# Fitting a helical minibinder to a DUF4911 protein

A binding site that mixes exposed aromatic rings with hydroxyl and acidic groups poses a chemical problem: a partner must cover the rings without leaving the neighbouring polar groups stripped of water and unpaired. The target here, a bacterial DUF4911 domain-containing protein, presented such a site on a largely helical surface.

Target sequence: MPINETKIYHIKVIRNDISYLRWTIESYDGMAVVSTLDPKAALLEIKVAAGCENIFINLIRSLIQHEHIQIDLGCNIL

Starting 86-residue minibinder: SNKETLKILSKRAKKLKKRFLKYKKSLPKKARDKLEDDVDAAEQFVKAIAKKIKAGKPEFELFIKGKLKALSRVNNDIERILDENQ

Co-folded model of the target and the binder:
């Protein structure tokens, strides 16, 4: 598995959560960059730096489990 | 303490929201939309942080610190946009 590759995740969320999630994710300096692919569908693209995948996945798990934020990943990544 | 830091940041967020609401209709649409999103995000951060501080579990320390940092940055963005458009 290449250790120097940026990993890209696509997630769907509730529209009102987009700004909160962007600020949350981007507060981890150097971990990820968030782009909104479709603002109406609240489809986000998250480019995660190589080596930060575990930190990112743990953050997503916390958002779901501890904050009850609806995040649709389309697969069983978590 | 995290509780005192939250109190300071929450008070600042409330002042920034009042300032936004006072000048809202005189702002360009793009600035209004961005500020609406940021003000809403700041309120969500305050609620999320307060809930975890109240739970009082040591495992939430990194969560609380991270969210306080994000709230500080949102407040800075709200103020910057307001300053640029006045």
């Amino acid at each position: 598995m290449p250790i120097n590759e940026t990993k890209i995740y696509h997630i769907k969320v509730i529209r009102n959560d987009i700004s909160y999630l962007r600020w949350t994710i981007e507060s981890y300096d150097g971990m990820a960059v968030v782009s909104t692919l479709d603002p109406k569908a609240a489809l986000l693209e998250i480019k995660v730096a190589a080596g930060c995948e575990n930190i990112f996945i743990n953050l997503i798990r916390s958002l779901i489990q501890h904050e009850h934020i609806q995040i649709d990943l389309g697969c069983n990544i978590l | 303490s995290n509780k005192e830091t939250l109190k300071i940041l929450s008070k600042r967020a409330k002042k920034l929201k009042k300032r936004f609401l006072k000048y809202k209709k005189s702002l360009p649409k793009k600035a209004r939309d961005k500020l609406e999103d940021d003000v809403d995000a700041a309120e969500q951060f305050v609620k999320a942080i307060a809930k975890k501080i109240k739970a009082g579990k040591p495992e939430f320390e990194l969560f609380i610190k991270g969210k306080l940092k994000a709230l500080s940055r949102v407040n800075n963005d709200i103020e910057r946009i307001l300053d640029e458009n006045q």

The binder's second and third helices lay across target Tyr20 and Trp23, reaching target Asp29, His66 and Glu67. In each round, a script introduced mutations into the baseline, the best binder obtained so far. All structures and effects described here were predicted by computation, and none was tested experimentally.

## 1. D38E, F60R and K69L

The first round combined D38E, F60R and K69L. Binder Asp38 had hydrogen-bonded to target Trp23, Phe60 had rested against target His66, and Lys69 had engaged the target's Ser27 backbone and Asp29 carboxylate. The set was predicted to weaken binding, and the starting design remained the baseline. Arg60 hydrogen-bonded to target His66, but Glu38 and Leu69 made only glancing contacts. The polar interactions lost probably outweighed that gain.

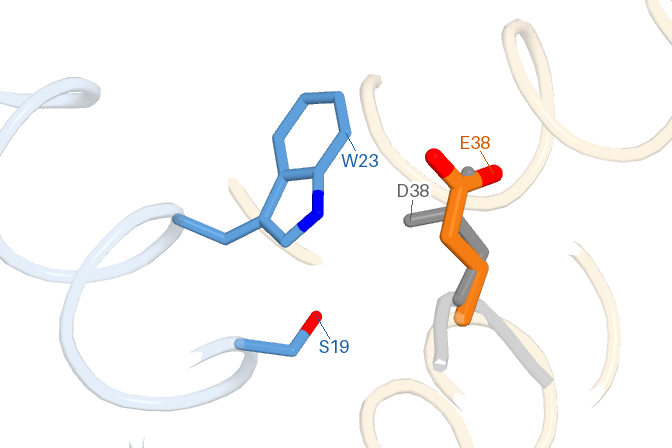
The D38E mutation, with the old side chain in gray, the new one in orange, and target Ser19 and Trp23 in blue. Only one of the repeated predictions is pictured each time, with dashes for its possible hydrogen bonds; the discussion ignores those that don't recur across predictions.

## 2. A41F, F45V and V74R

A41F, F45V and V74R altered the centre of the interface, where binder Ala41 had touched target Ser19, Phe45 target Tyr20 and Trp23, and Val74 the same tryptophan. Binding was predicted to diminish sharply. No reliable bound arrangement emerged, so crowding at positions 41 and 74 and lost aromatic packing at 45 remained only possible causes.

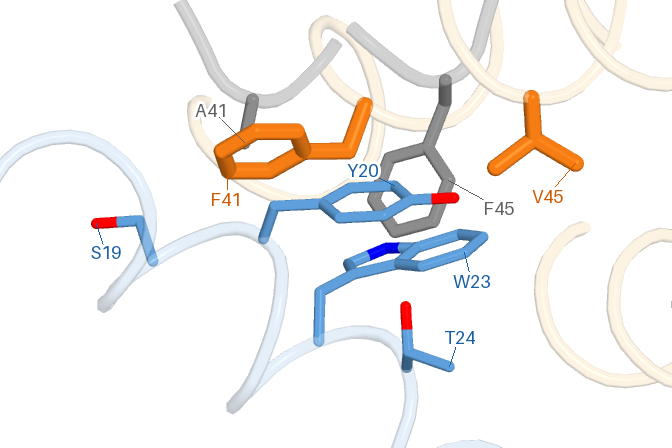
A41F and F45V beside target Ser19, Tyr20, Trp23 and Thr24.

## 3. A41Y

A41Y alone enlarged the small side chain facing target Ser19. It was predicted to be deleterious. Tyr41 packed against target Ser19 and Tyr20 and hydrogen-bonded to the target's Asn16 backbone, but binder Asp38, Gln44 and Lys69 lost hydrogen bonds. The ring seemed to gain its contacts by shifting the surrounding interface.

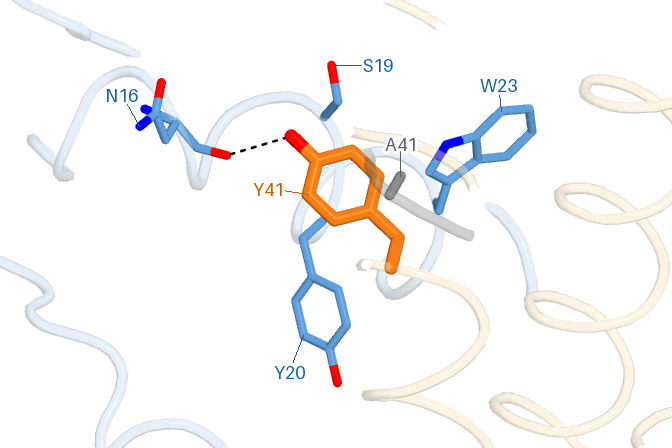
A41Y with target Asn16, Ser19, Tyr20 and Trp23.

## 4. A41Y, V74M and D77L

A41Y, opposite target Ser19, was next joined by V74M and D77L, both at positions that had leaned on target Trp23. The combination was predicted to weaken binding greatly. The binder could not be placed with confidence, perhaps because these closely fitting positions had little room for added bulk.

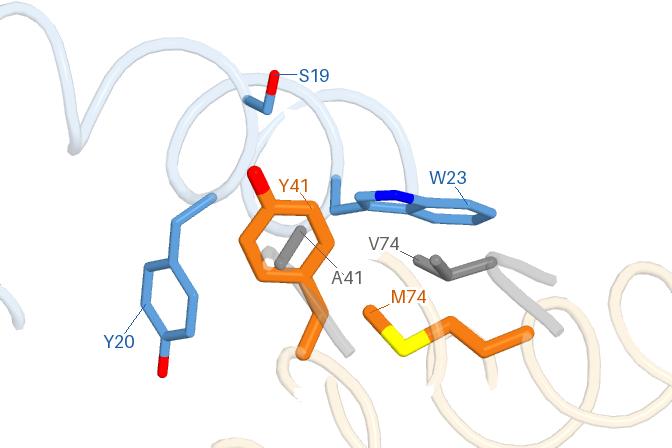
A41Y and V74M near target Ser19, Tyr20 and Trp23.

## 5. V74Y

V74Y exchanged the compact valine beside target Trp23 for an aromatic residue. The predicted effect was strongly deleterious, and the geometry of the complex became uncertain. Although aromatic rings often pack well together, the space beside this tryptophan was probably too tight for tyrosine.

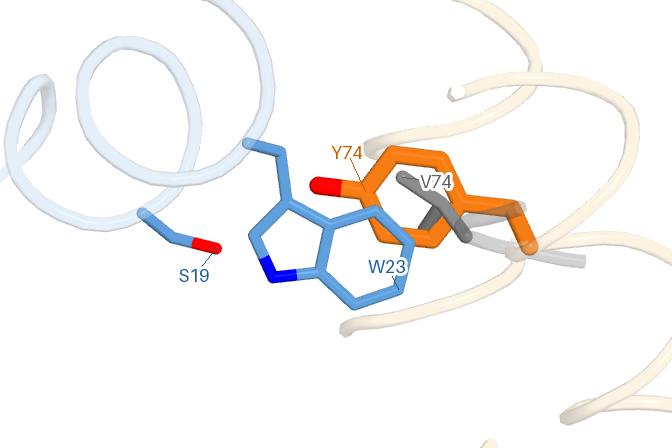
V74Y alongside target Ser19 and Trp23.

## 6. D40S

D40S removed a charge from a second-helix position that had no persistent contact with the target. It was predicted to be neutral and was not retained. Ser40 likewise stayed unengaged, which probably explained the tolerance, while binder Gln44 moved its hydrogen bond from the target's Asn16 backbone to target Asp17.

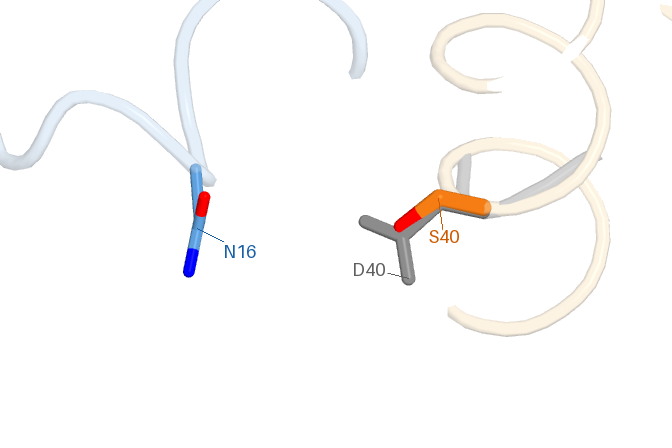
D40S shown with target Asn16.

## 7. Q44M, F45Y and F63I

This round introduced Q44M, F45Y and F63I. Binder Gln44 had contacted the target's Asn16 backbone and Tyr20 ring, Phe45 had spanned target Tyr20 and Trp23, and Phe63 had lain against target Glu67. The mutations were predicted to diminish binding substantially. No dependable complex was obtained; removing the glutamine's hydrogen bond or burying a new hydroxyl at position 45 could have contributed.

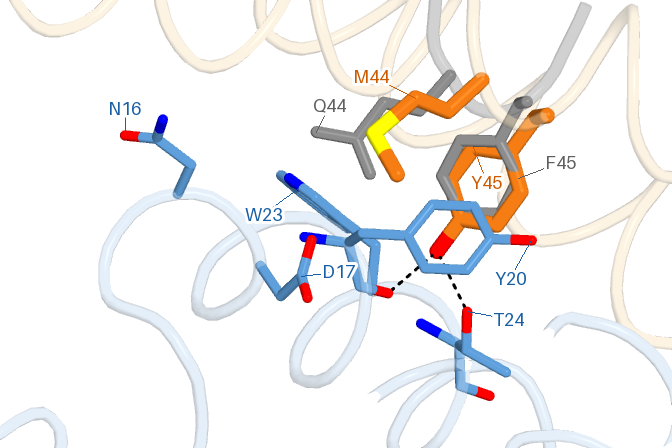
F45Y and Q44M with target Asn16, Asp17, Tyr20, Trp23 and Thr24.

## 8. K34L, Q44T and A70Q

K34L and A70Q changed residues that had only grazed target Trp23, and for Ala70 also target Ser27, while Q44T shortened the glutamine reaching target Asn16 and Tyr20. Together they were predicted to be highly deleterious. The binding mode was left unresolved. Threonine's shorter reach and lower helix propensity offered one explanation, but no mutation could be singled out.

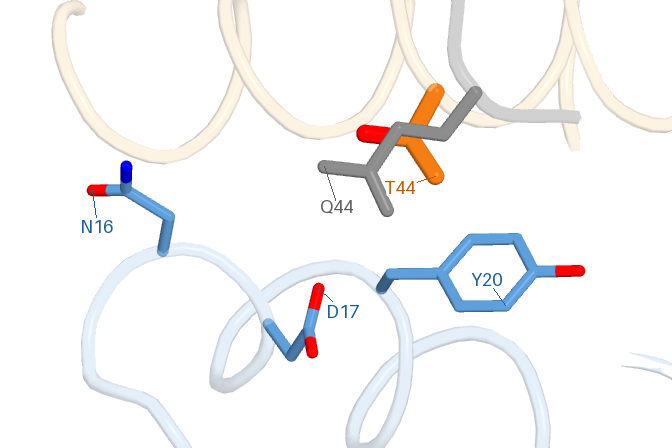
Q44T near target Asn16, Asp17 and Tyr20.

## 9. K67V

K67V replaced the binder lysine that had hydrogen-bonded to target Tyr20 and Thr24 and formed a salt bridge with target Glu67. This mutation was predicted to weaken binding severely. The model found no convincing placement, plausibly because valine had neither the length nor the charge to satisfy that polar cluster.

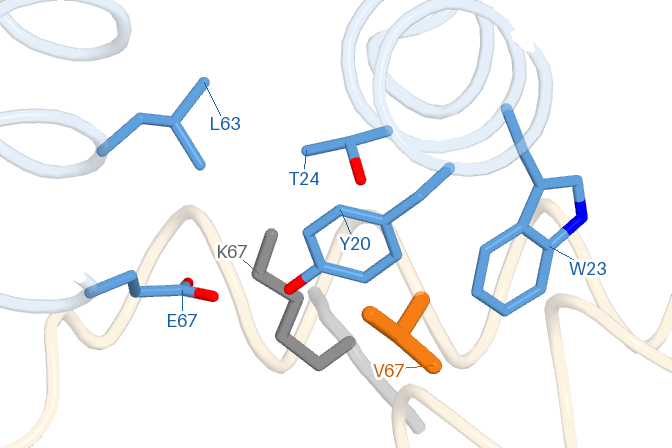
K67V among target Tyr20, Trp23, Thr24, Leu63 and Glu67.

## 10. R73T

R73T shortened an arginine that had lain against target Trp23 and paired with target Asp29. Binding was predicted to diminish. Thr73 still touched the tryptophan but could not form the salt bridge, suggesting that charge pairing was useful in this baseline.

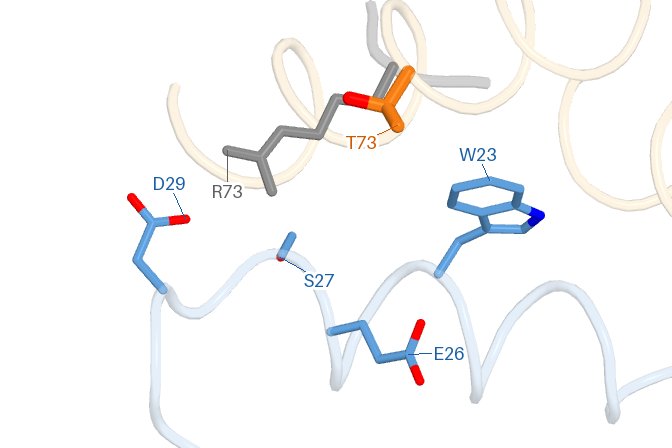
R73T with target Trp23, Glu26, Ser27 and Asp29.

## 11. F63T, K67R and V74A

F63T, K67R and V74A changed the phenylalanine against target Glu67, the lysine linking target Tyr20, Thr24 and Glu67, and the valine beside target Trp23. The net effect was predicted to be neutral, leaving the baseline unchanged. Thr63 made no lasting contact, but Arg67 preserved the salt bridge and touched target Thr24, and Ala74 still met the tryptophan. Keeping position 67 positive and position 74 small apparently sufficed, although opposing effects may have cancelled.

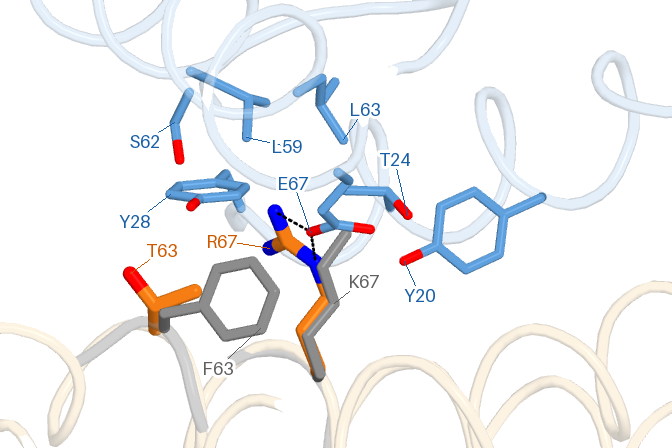
K67R and F63T with target residues including Tyr20, Thr24, Leu59 and Glu67.

## 12. Q44I, K52S and R73S

Q44I, K52S and R73S replaced long polar side chains. Binder Gln44 had reached target Asn16 and Tyr20, Lys52 target His66, and Arg73 target Trp23 and Asp29. The set was predicted to be deleterious. Ile44 and Ser73 retained their contacts with the rings, but the polar interactions at the mutated positions disappeared, as did the hydrogen bonds of binder Lys67. New contacts elsewhere apparently could not compensate.

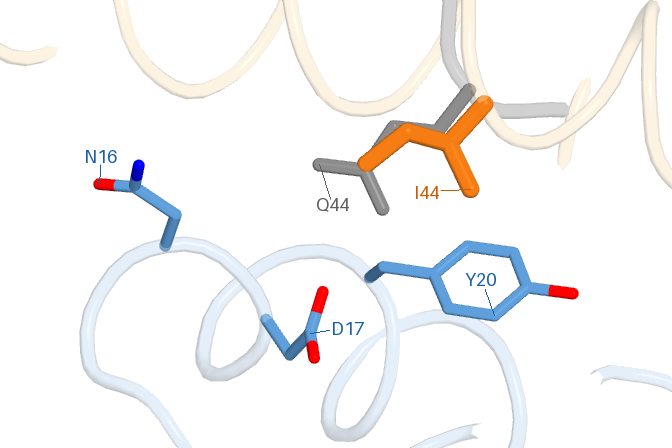
Q44I beside target Asn16, Asp17 and Tyr20.

## 13. F45M, F60Q and R73F

F45M, F60Q and R73F affected, respectively, contacts with target Tyr20 and Trp23, with target His66, and with target Trp23 and Asp29. They were predicted to weaken binding. Met45 preserved the packing against the rings, Gln60 left the histidine to hydrogen-bond to target Ser62, and Phe73 kept only the tryptophan contact. The missing salt bridge and histidine packing were plausible costs.

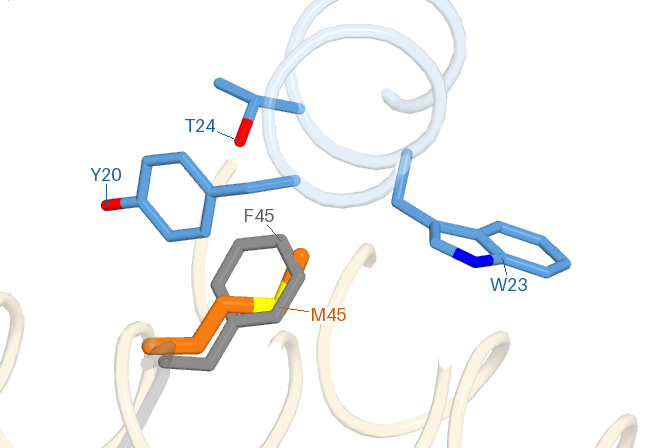
F45M against target Tyr20, Trp23 and Thr24.

## 14. A70I

A70I enlarged an alanine that had only brushed target Trp23 and Ser27. It was predicted to strengthen binding, and the variant became the baseline. Ile70 packed against both residues, probably filling spare space with nonpolar surface. Binder Lys69 lost its hydrogen bond to the target backbone and Arg73 lost its packing and salt bridge, so these interactions appeared to be replaceable.

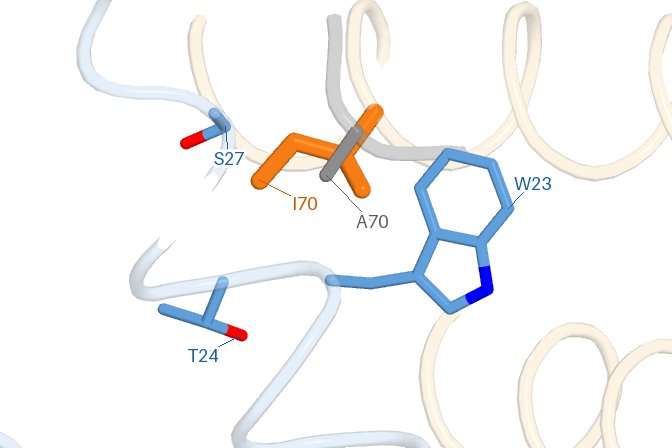
A70I with target Trp23, Thr24 and Ser27.

## 15. F45R

In the baseline carrying Ile70, F45R replaced the ring that had covered target Tyr20 and Trp23. It was predicted to be severely deleterious. No trustworthy orientation was found, consistent with the cost of burying a charge where a hydrophobic side chain had fitted.

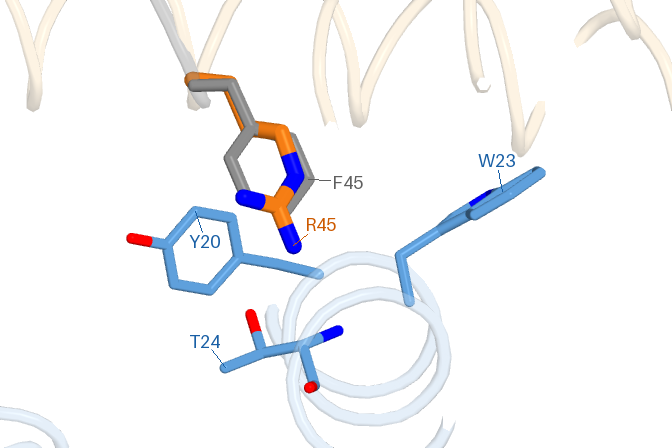
The F45R variant laid onto the earlier design's pose, with target Tyr20, Trp23 and Thr24.

## 16. D38L

D38L substituted a similarly sized hydrophobic residue for the aspartate hydrogen-bonded to target Trp23. Binding was predicted to diminish greatly, and the complex could not be modelled reliably. Leucine's side chain cannot accept a hydrogen bond from the indole NH, so this edge of the tryptophan probably favored a polar partner.

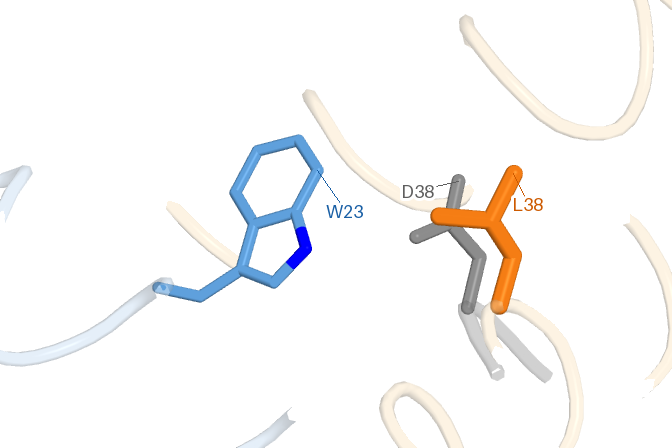
D38L next to target Trp23.

## 17. K52L, G66K and I70A

K52L removed a lysine hydrogen-bonded to the target's His66 backbone, G66K added a side chain where glycine had made no stable contact, and I70A reverted the isoleucine against target Trp23 and Ser27. The combination was predicted to boost binding and became the baseline.

Lys66 packed against target Ser27 and Tyr28 and hydrogen-bonded through its own backbone to that serine. Leu52 made no sustained contact, while Ala70 still touched the tryptophan. Binder Phe45 also gained target Thr24, and Phe63 shifted from target Glu67 to Leu59. The lysine may have extended the interface and, by replacing glycine, steadied the helix, but its contribution was not isolated.

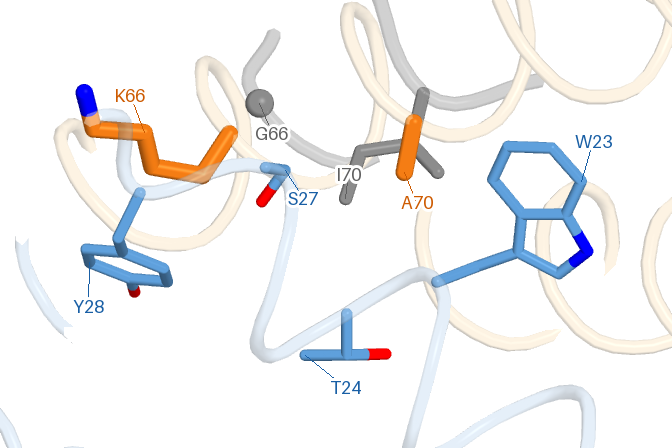
I70A and G66K with target Trp23, Thr24, Ser27 and Tyr28.

## The resulting design and the preferences of the site

Round 17 gave the best design overall, which was predicted to bind far more strongly than the starting sequence. Because position 70 had reverted, it differed from the start only by K52L and G66K.

Final sequence: SNKETLKILSKRAKKLKKRFLKYKKSLPKKARDKLEDDVDAAEQFVKAIAKLIKAGKPEFELFIKKKLKALSRVNNDIERILDENQ

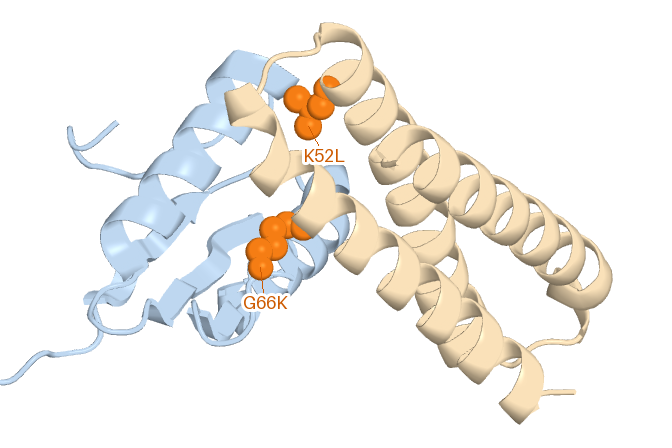
The whole final complex, with the target in pale blue, the binder in pale orange, and side chains that differ from the start as orange spheres.

The predictions favored a close fit around target Tyr20 and Trp23, built from phenylalanine at binder position 45 and small residues at 41 and 74. Position 70 accommodated alanine or isoleucine, although isoleucine was never examined together with Lys66. Binder Phe60 and Phe63 extended the packing toward target His66 and Leu59.

Around this core, the favored binder offered aspartate at 38 to target Trp23, glutamine at 44 to target Asn16 or Asp17, and a long positive side chain at 67 to target Glu67. Positive residues at 69 and 73 paired with target Asp29, and lysine at 66, introduced alongside Leu52, covered target Ser27 and Tyr28. The single mutations argued most clearly against bulky aromatics at 41 or 74, arginine at 45, threonine at 73, and hydrophobic replacements for binder Asp38 or Lys67.